Mutational analysis of a minibinder against a putative bacterial RNA-binding protein

The starting design is a 75-residue minibinder that lays its third strand alongside a strand of its target, a putative RNA-binding protein from bacteria, with its second helix resting next to the paired strands. All structures and binding effects described here are inferred by computation, not observed in experiments.

Target sequence: MTQRKPLSPTQRKHLKGLAHALKPMVMVGKEGVTESVVTAADEVLATQELIKVRFQEFKEQRNELSEELAERANAHLVGIIGHMATLYRPHANPDKRKIRLPKA

Starting design: DPDDAEDARTAARIRRRLSAFARRHGYTLRFERKPDGYVFRFRTKRAMPFAVLDRKGYSPEEIIAIAEEFLRLIQ

Computed backbone of the complex, before any changes:
Amino acid sequence: MTQRKPLSPTQRKHLKGLAHALKPMVMVGKEGVTESVVTAADEVLATQELIKVRFQEFKEQRNELSEELAERANAHLVGIIGHMATLYRPHANPDKRKIRLPKA
Amino acid sequence: DPDDAEDARTAARIRRRLSAFARRHGYTLRFERKPDGYVFRFRTKRAMPFAVLDRKGYSPEEIIAIAEEFLRLIQ
Repeated sequence: MTQRKPLSPTQRKHLKGLAHALKPMVMVGKEGVTESVVTAADEVLATQELIKVRFQEFKEQRNELSEELAERANAHLVGIIGHMATLYRPHANPDKRKIRLPKA
Repeated sequence: DPDDAEDARTAARIRRRLSAFARRHGYTLRFERKPDGYVFRFRTKRAMPFAVLDRKGYSPEEIIAIAEEFLRLIQ
């Protein structure tokens, strides 16, 4: 039984810094977190590990939808800024990870 | 199903418009019609960003405009 550790504040700040320059990889329309959206997020997370998701809609529900997407994509929700949610999912194999997290 | 045939024609029109636009911006469009909407993949050497839009919640012209805006945003 293996469960991913929560991100420490230091690790979250590090990821937010890395995410600043990123362009969105997934865009979500009016139906929110559909199966197609989850599949898209899963595919890009598998190779990029840290991605931005843009919500075309959903001003007031964006936090809830971001948490839902992160959960369904088995990813950490790093933060939400404006229309963008930042998701992080390290590669399961440590040797294939592209992002090195600082110590918790 | 007449509604499905009409949706297929609409999807084909959207695909043609977005493919031309994407090509002008250095992307190859891959388009899929799914039960829950349209999936656009804008492929480059480095990445393949996605756009997922509800086909029932947007007019064809809205879908095109939104997808074009997303493509400009990810440039």

Binder F50 and V52 pair the strands through backbone hydrogen bonds to target M25, M27 and G29. Their side chains reach a target helix, F50 at A40, E43 and V44, and V52 at S36 and V37. From the binder's second helix, I66, F70, L73 and I74 cover a patch around target P24 and M27, while polar contacts line the edges.

Trial 1, D36L+F70W, is predicted to diminish binding sharply. Binder D36 originally hydrogen-bonds to target T34 and S36, and F70 lies against target P24, V26 and M27. The variant cannot be placed reliably on the target, and neither mutation can be blamed alone.

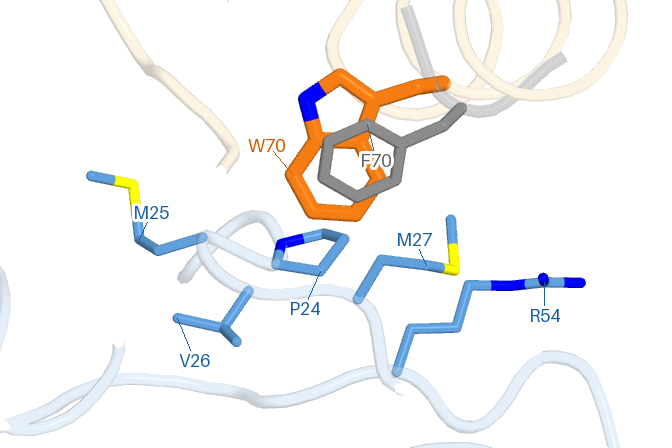
F70W beside target P24, M25, V26, M27 and R54, with the old side chain in gray, the new in orange and target residues in blue. In every panel, a dashed line is a polar contact in that particular model; the text counts only contacts that most of the models share.

In trial 2, R41E+F70L underperforms badly in silico. Binder R41 forms a salt bridge with target E43, which a glutamate might instead repel, and leucine offers less surface than the F70 ring. Both explanations are tentative, since no dependable binding mode emerges.

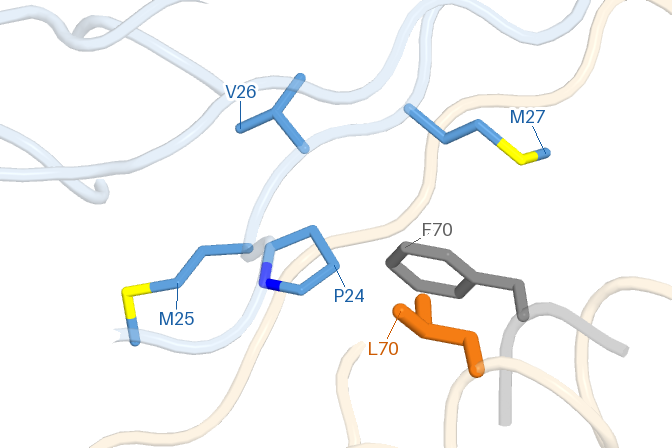
F70L with target P24, M25, V26 and M27.

For D54L+L73V, in trial 3, the predicted effect is strongly negative. Binder D54 sits close to the like-charged target E31, and L73 contacts target P24 and R54. Any relief from removing the charge appears to be outweighed, although the complex is too uncertain to show how.

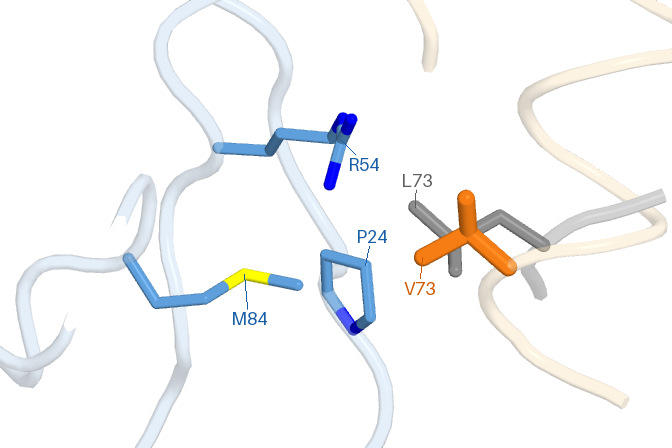
L73V near target P24, R54 and M84.

Trial 4 gives F50R+F70L, expected to be a much weaker binder. R50 gains a salt bridge to target E43 and still meets V44, but the backbone bonds to target M25 and M27 disappear. L70 retains only target M27, with which binder I66 loses contact. A new charge pair seems a poor exchange for strand pairing and nonpolar coverage.

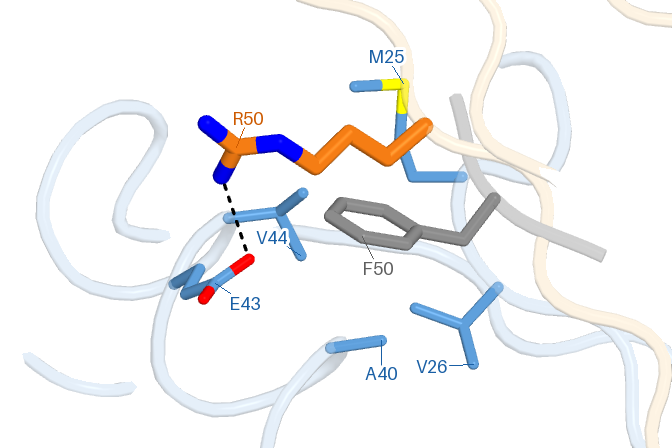
F50R among target M25, V26, A40, E43 and V44.

Trial 5, D36E+P49F, is predicted to boost binding. E36 keeps no consistent hold on the target, whereas D36 bonded to T34 and S36. F49 touches target M25, as proline did, and binder F70 loses contact with target V26. Phenylalanine is larger and suits a strand better than proline, which may explain the gain, but the mutations are not tested separately. This variant becomes the current lead.

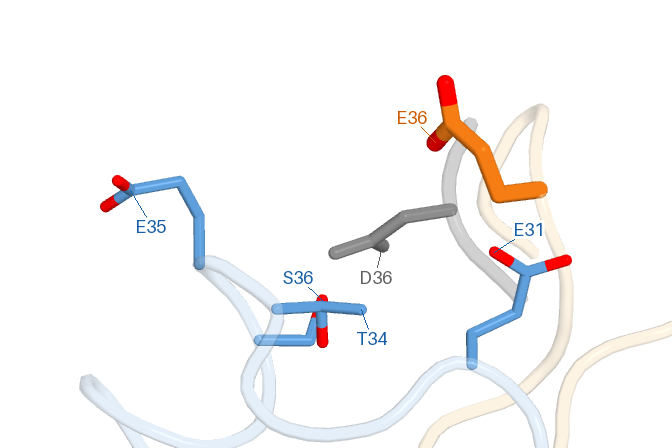
D36E with target E31, T34, E35 and S36.

In trial 6, F50D+V52L is predicted to be highly deleterious. Both positions pair with the target strand and face its helix, and without the original residues no credible complex is obtained. Aspartate would put a charge against a largely nonpolar surface, and leucine may crowd target S36 and V37.

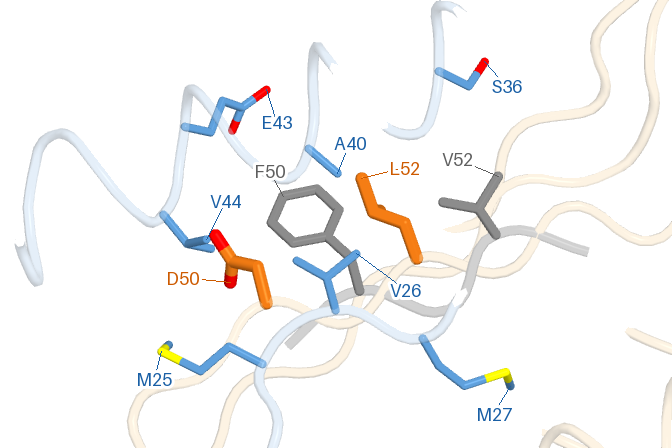
F50D+V52L laid onto the earlier design's pose, with target M25, V26, M27, S36, A40, E43 and V44.

F70Y, in trial 7, outperforms the current lead in silico. The ring stays against target P24 and M27, while the new hydroxyl can hydrogen-bond to the backbone of target P24, M25 and V26. Binder F49 also gains contact with P24. Tyrosine probably succeeds by satisfying backbone polar groups without giving up aromatic packing, and it is carried forward.

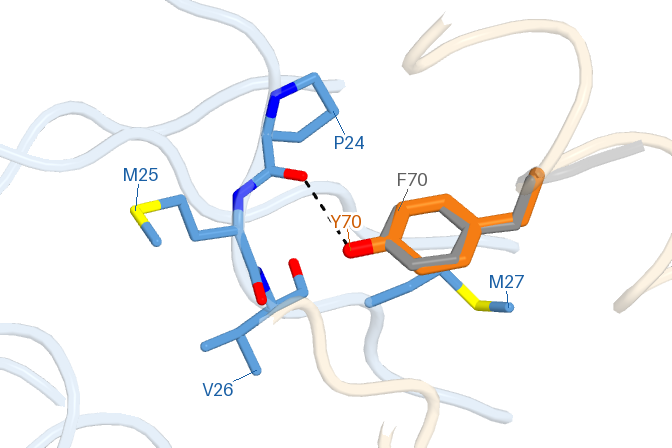
F70Y next to target P24, M25, V26 and M27.

Trial 8 introduces V52A+Y58N, and the predicted effect is positive. A52 keeps its backbone bond to target M27 but releases G29, S36 and V37. N58 touches and hydrogen-bonds to target K30, dropping the tyrosine's contacts with target G29 and E57. Elsewhere, binder R43 replaces R41 as the partner of target E43, binder R46 bonds through its backbone to target Q48, and binder E36 meets target E31. Binder F50 leaves target V26 and now lies against S36, V37 and A40, suggesting that it settles into space vacated by valine. Credit cannot be divided between the mutations, and both join the current lead.

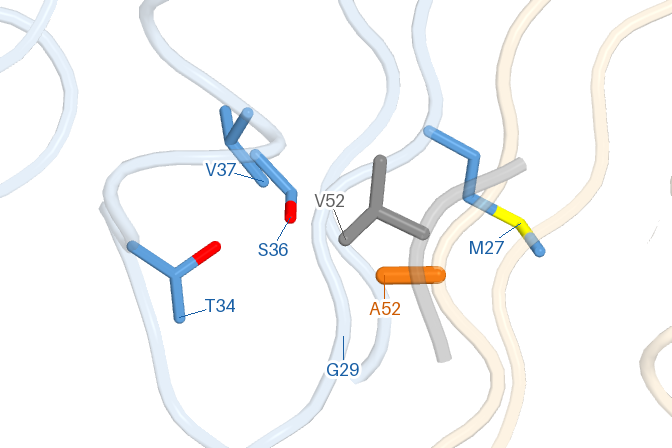
V52A with target M27, G29, T34, S36 and V37.

With M48Y+Y70L, the design in trial 9 is expected to be a far weaker binder. In the current lead, M48 covers target A40, E43 and V44, the patch that F50 initially occupied. Tyrosine may fit there less easily than flexible methionine, and L70 lacks both ring and hydroxyl. The variant has no trustworthy placement to distinguish these possibilities.

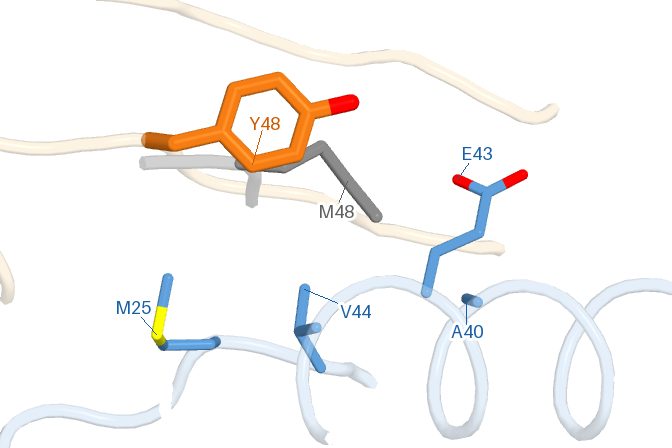
M48Y beside target M25, A40, E43 and V44.

Trial 10, Y70V, is predicted to diminish binding greatly, and leaves no well-defined complex. Valine is presumably too short to span target P24 and M27, and its side chain cannot replace the tyrosine's bonds to the target backbone. Its branched shape is also less suited to a helix.

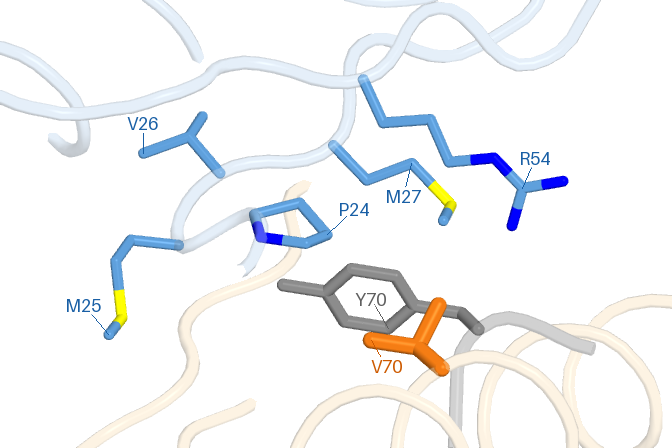
Y70V with target P24, M25, V26, M27 and R54.

In trial 11, M48H+D54L underperforms by a wide margin in silico. Histidine brings polarity to the patch covered by M48, while leucine cannot make the hydrogen bonds that binder D54 now forms with the backbone of target K30 and E31. Either could matter, as the variant's position on the target is unresolved.

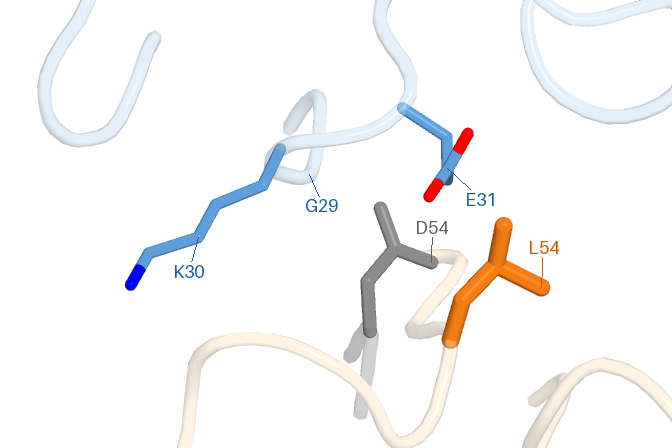
D54L laid onto the earlier design's pose, with target G29, K30 and E31.

The predicted effect of R41F, in trial 12, is markedly negative. Binder R41 now only grazes target S36, T39 and A40. F41 rests against A40, but binder M48 loses that contact, and binder F49 and D54 lose their packing against target P24 and E31, respectively. The ring may compete with M48 and displace the wider interface.

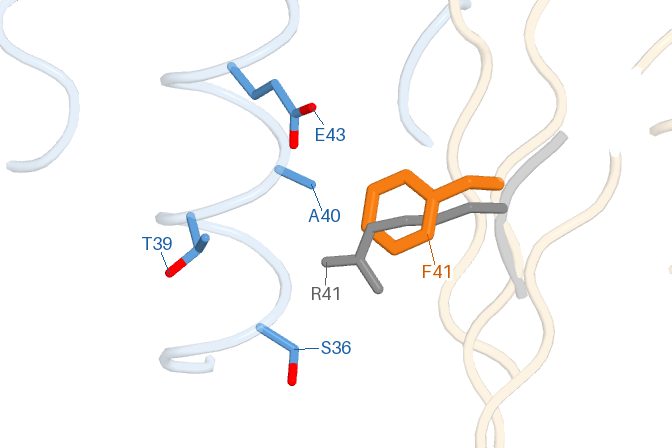
R41F near target S36, T39, A40 and E43.

Trial 13, Y70R, is predicted to be severely deleterious, with no reliable docking arrangement. Arginine can donate hydrogen bonds, but its flexible, charged side chain is probably a poor substitute for a ring over target P24 and M27, particularly with target R54 nearby.

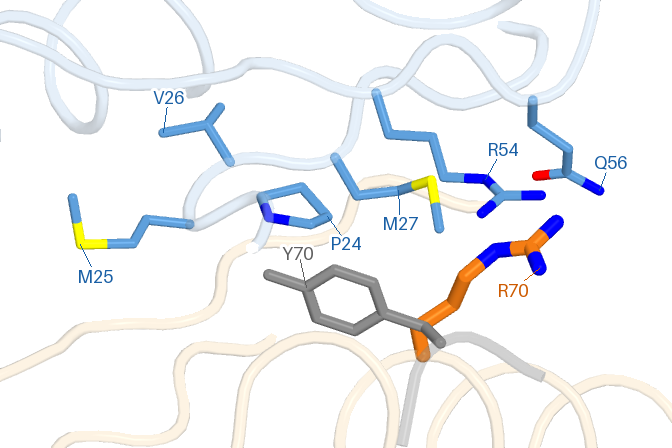
Y70R among target P24, M25, V26, M27, R54 and Q56.

Trial 14 combines I66Q+I74A, which is predicted to diminish binding substantially. Binder I66 contacts target M27 and Q56, while I74 covers target P24 and makes a backbone bond to K23. Both replacements make only marginal contact, and binder F49 and D54 lose their hold on target P24 and E31. New contacts elsewhere, including a restored salt bridge from binder R41 to target E43, apparently cannot offset the thinner nonpolar face of the helix.

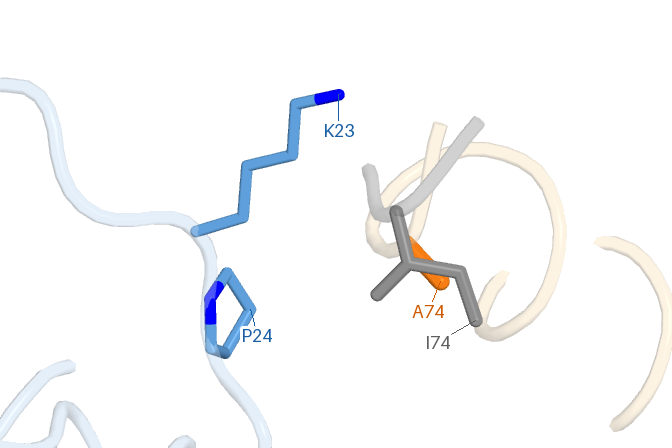
I74A with target K23 and P24.

F50M, in trial 15, is expected to yield a much weaker binder. The backbone bonds to target M25 and M27 survive, but the side chain shifts from target S36, V37 and A40 to A40, E43 and V44. Binder R41 takes back target E43 from binder R43, and binder R46 loses target Q48. This partial return to the earlier arrangement suggests that the phenyl ring helps hold the newer one.

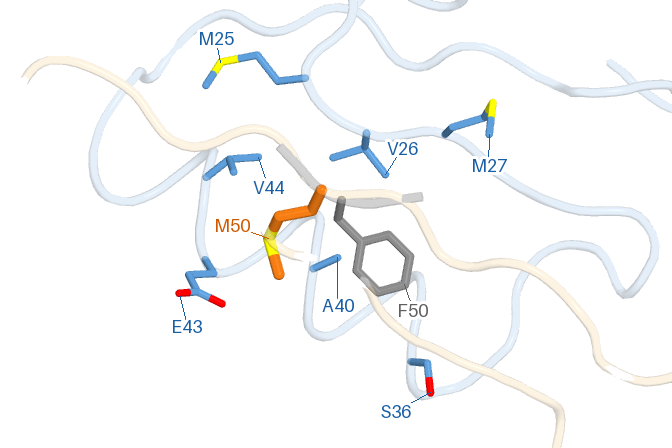
F50M beside target M25, V26, M27, S36, A40, E43 and V44.

In trial 16, Q75D is predicted to be neutral. The binder's terminal residue bonds to target K23 through its backbone in both versions, which may explain the tolerance, although binder I74 loses its own bond to K23. The mutation is not retained.

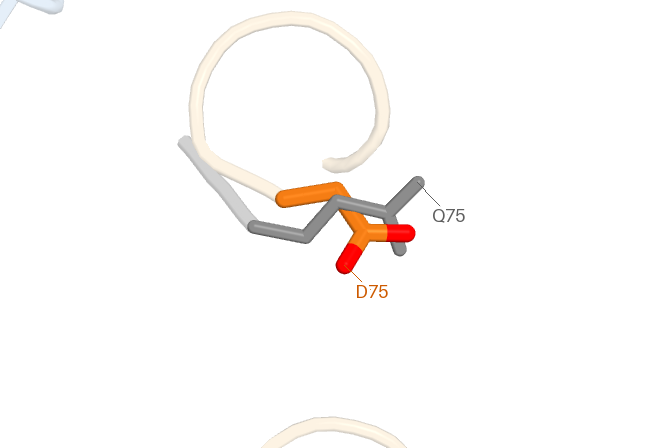
Q75D, with no target residue close enough to be drawn.

Trial 17, I66T, performs about as well as the current lead in silico. Threonine only brushes target M27 and Q56, where isoleucine made fuller contact, so that packing seems dispensable. The loss in trial 14 may therefore stem from I74A, from glutamine in particular, or from their combination. The current lead keeps I66.

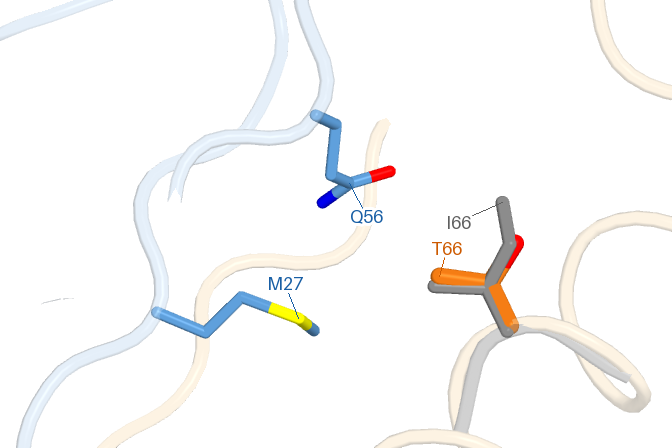
I66T with target M27 and Q56.

The best design overall is that of trial 8, which carries D36E+P49F+V52A+Y58N+F70Y. Its interface is modelled with confidence, and it is expected to be a much stronger binder than the starting design.

Final design: DPDDAEDARTAARIRRRLSAFARRHGYTLRFERKPEGYVFRFRTKRAMFFAALDRKGNSPEEIIAIAEEYLRLIQ

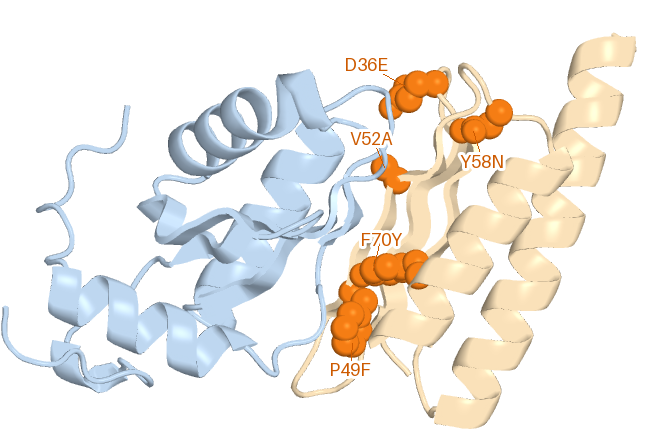
The whole final complex, with the target in pale blue, the binder in pale orange and side chains that differ from the start as orange spheres.

The predictions favor a binder that pairs a strand with target M25 and M27 and covers the surfaces on either side. Toward the target helix, they favor phenylalanine at binder position 50, with methionine at 48 and a small residue at 52, although the latter two preferences rest on paired mutations. The same caution applies to phenylalanine at 49, over target P24 and M25, and to the short hydrogen-bonding residues D54 and N58 near target K30. On the binder helix, the clearest preference is tyrosine at 70, which both covers target P24 and M27 and bonds to the target backbone, with nonpolar L73 and I74 probably supporting it. Binder positions 66 and 75 tolerate threonine and aspartate, respectively. The predictions argue against nonaromatic residues at 50 or 70, against phenylalanine at 41, and against gaining a salt bridge at the expense of strand pairing or central packing.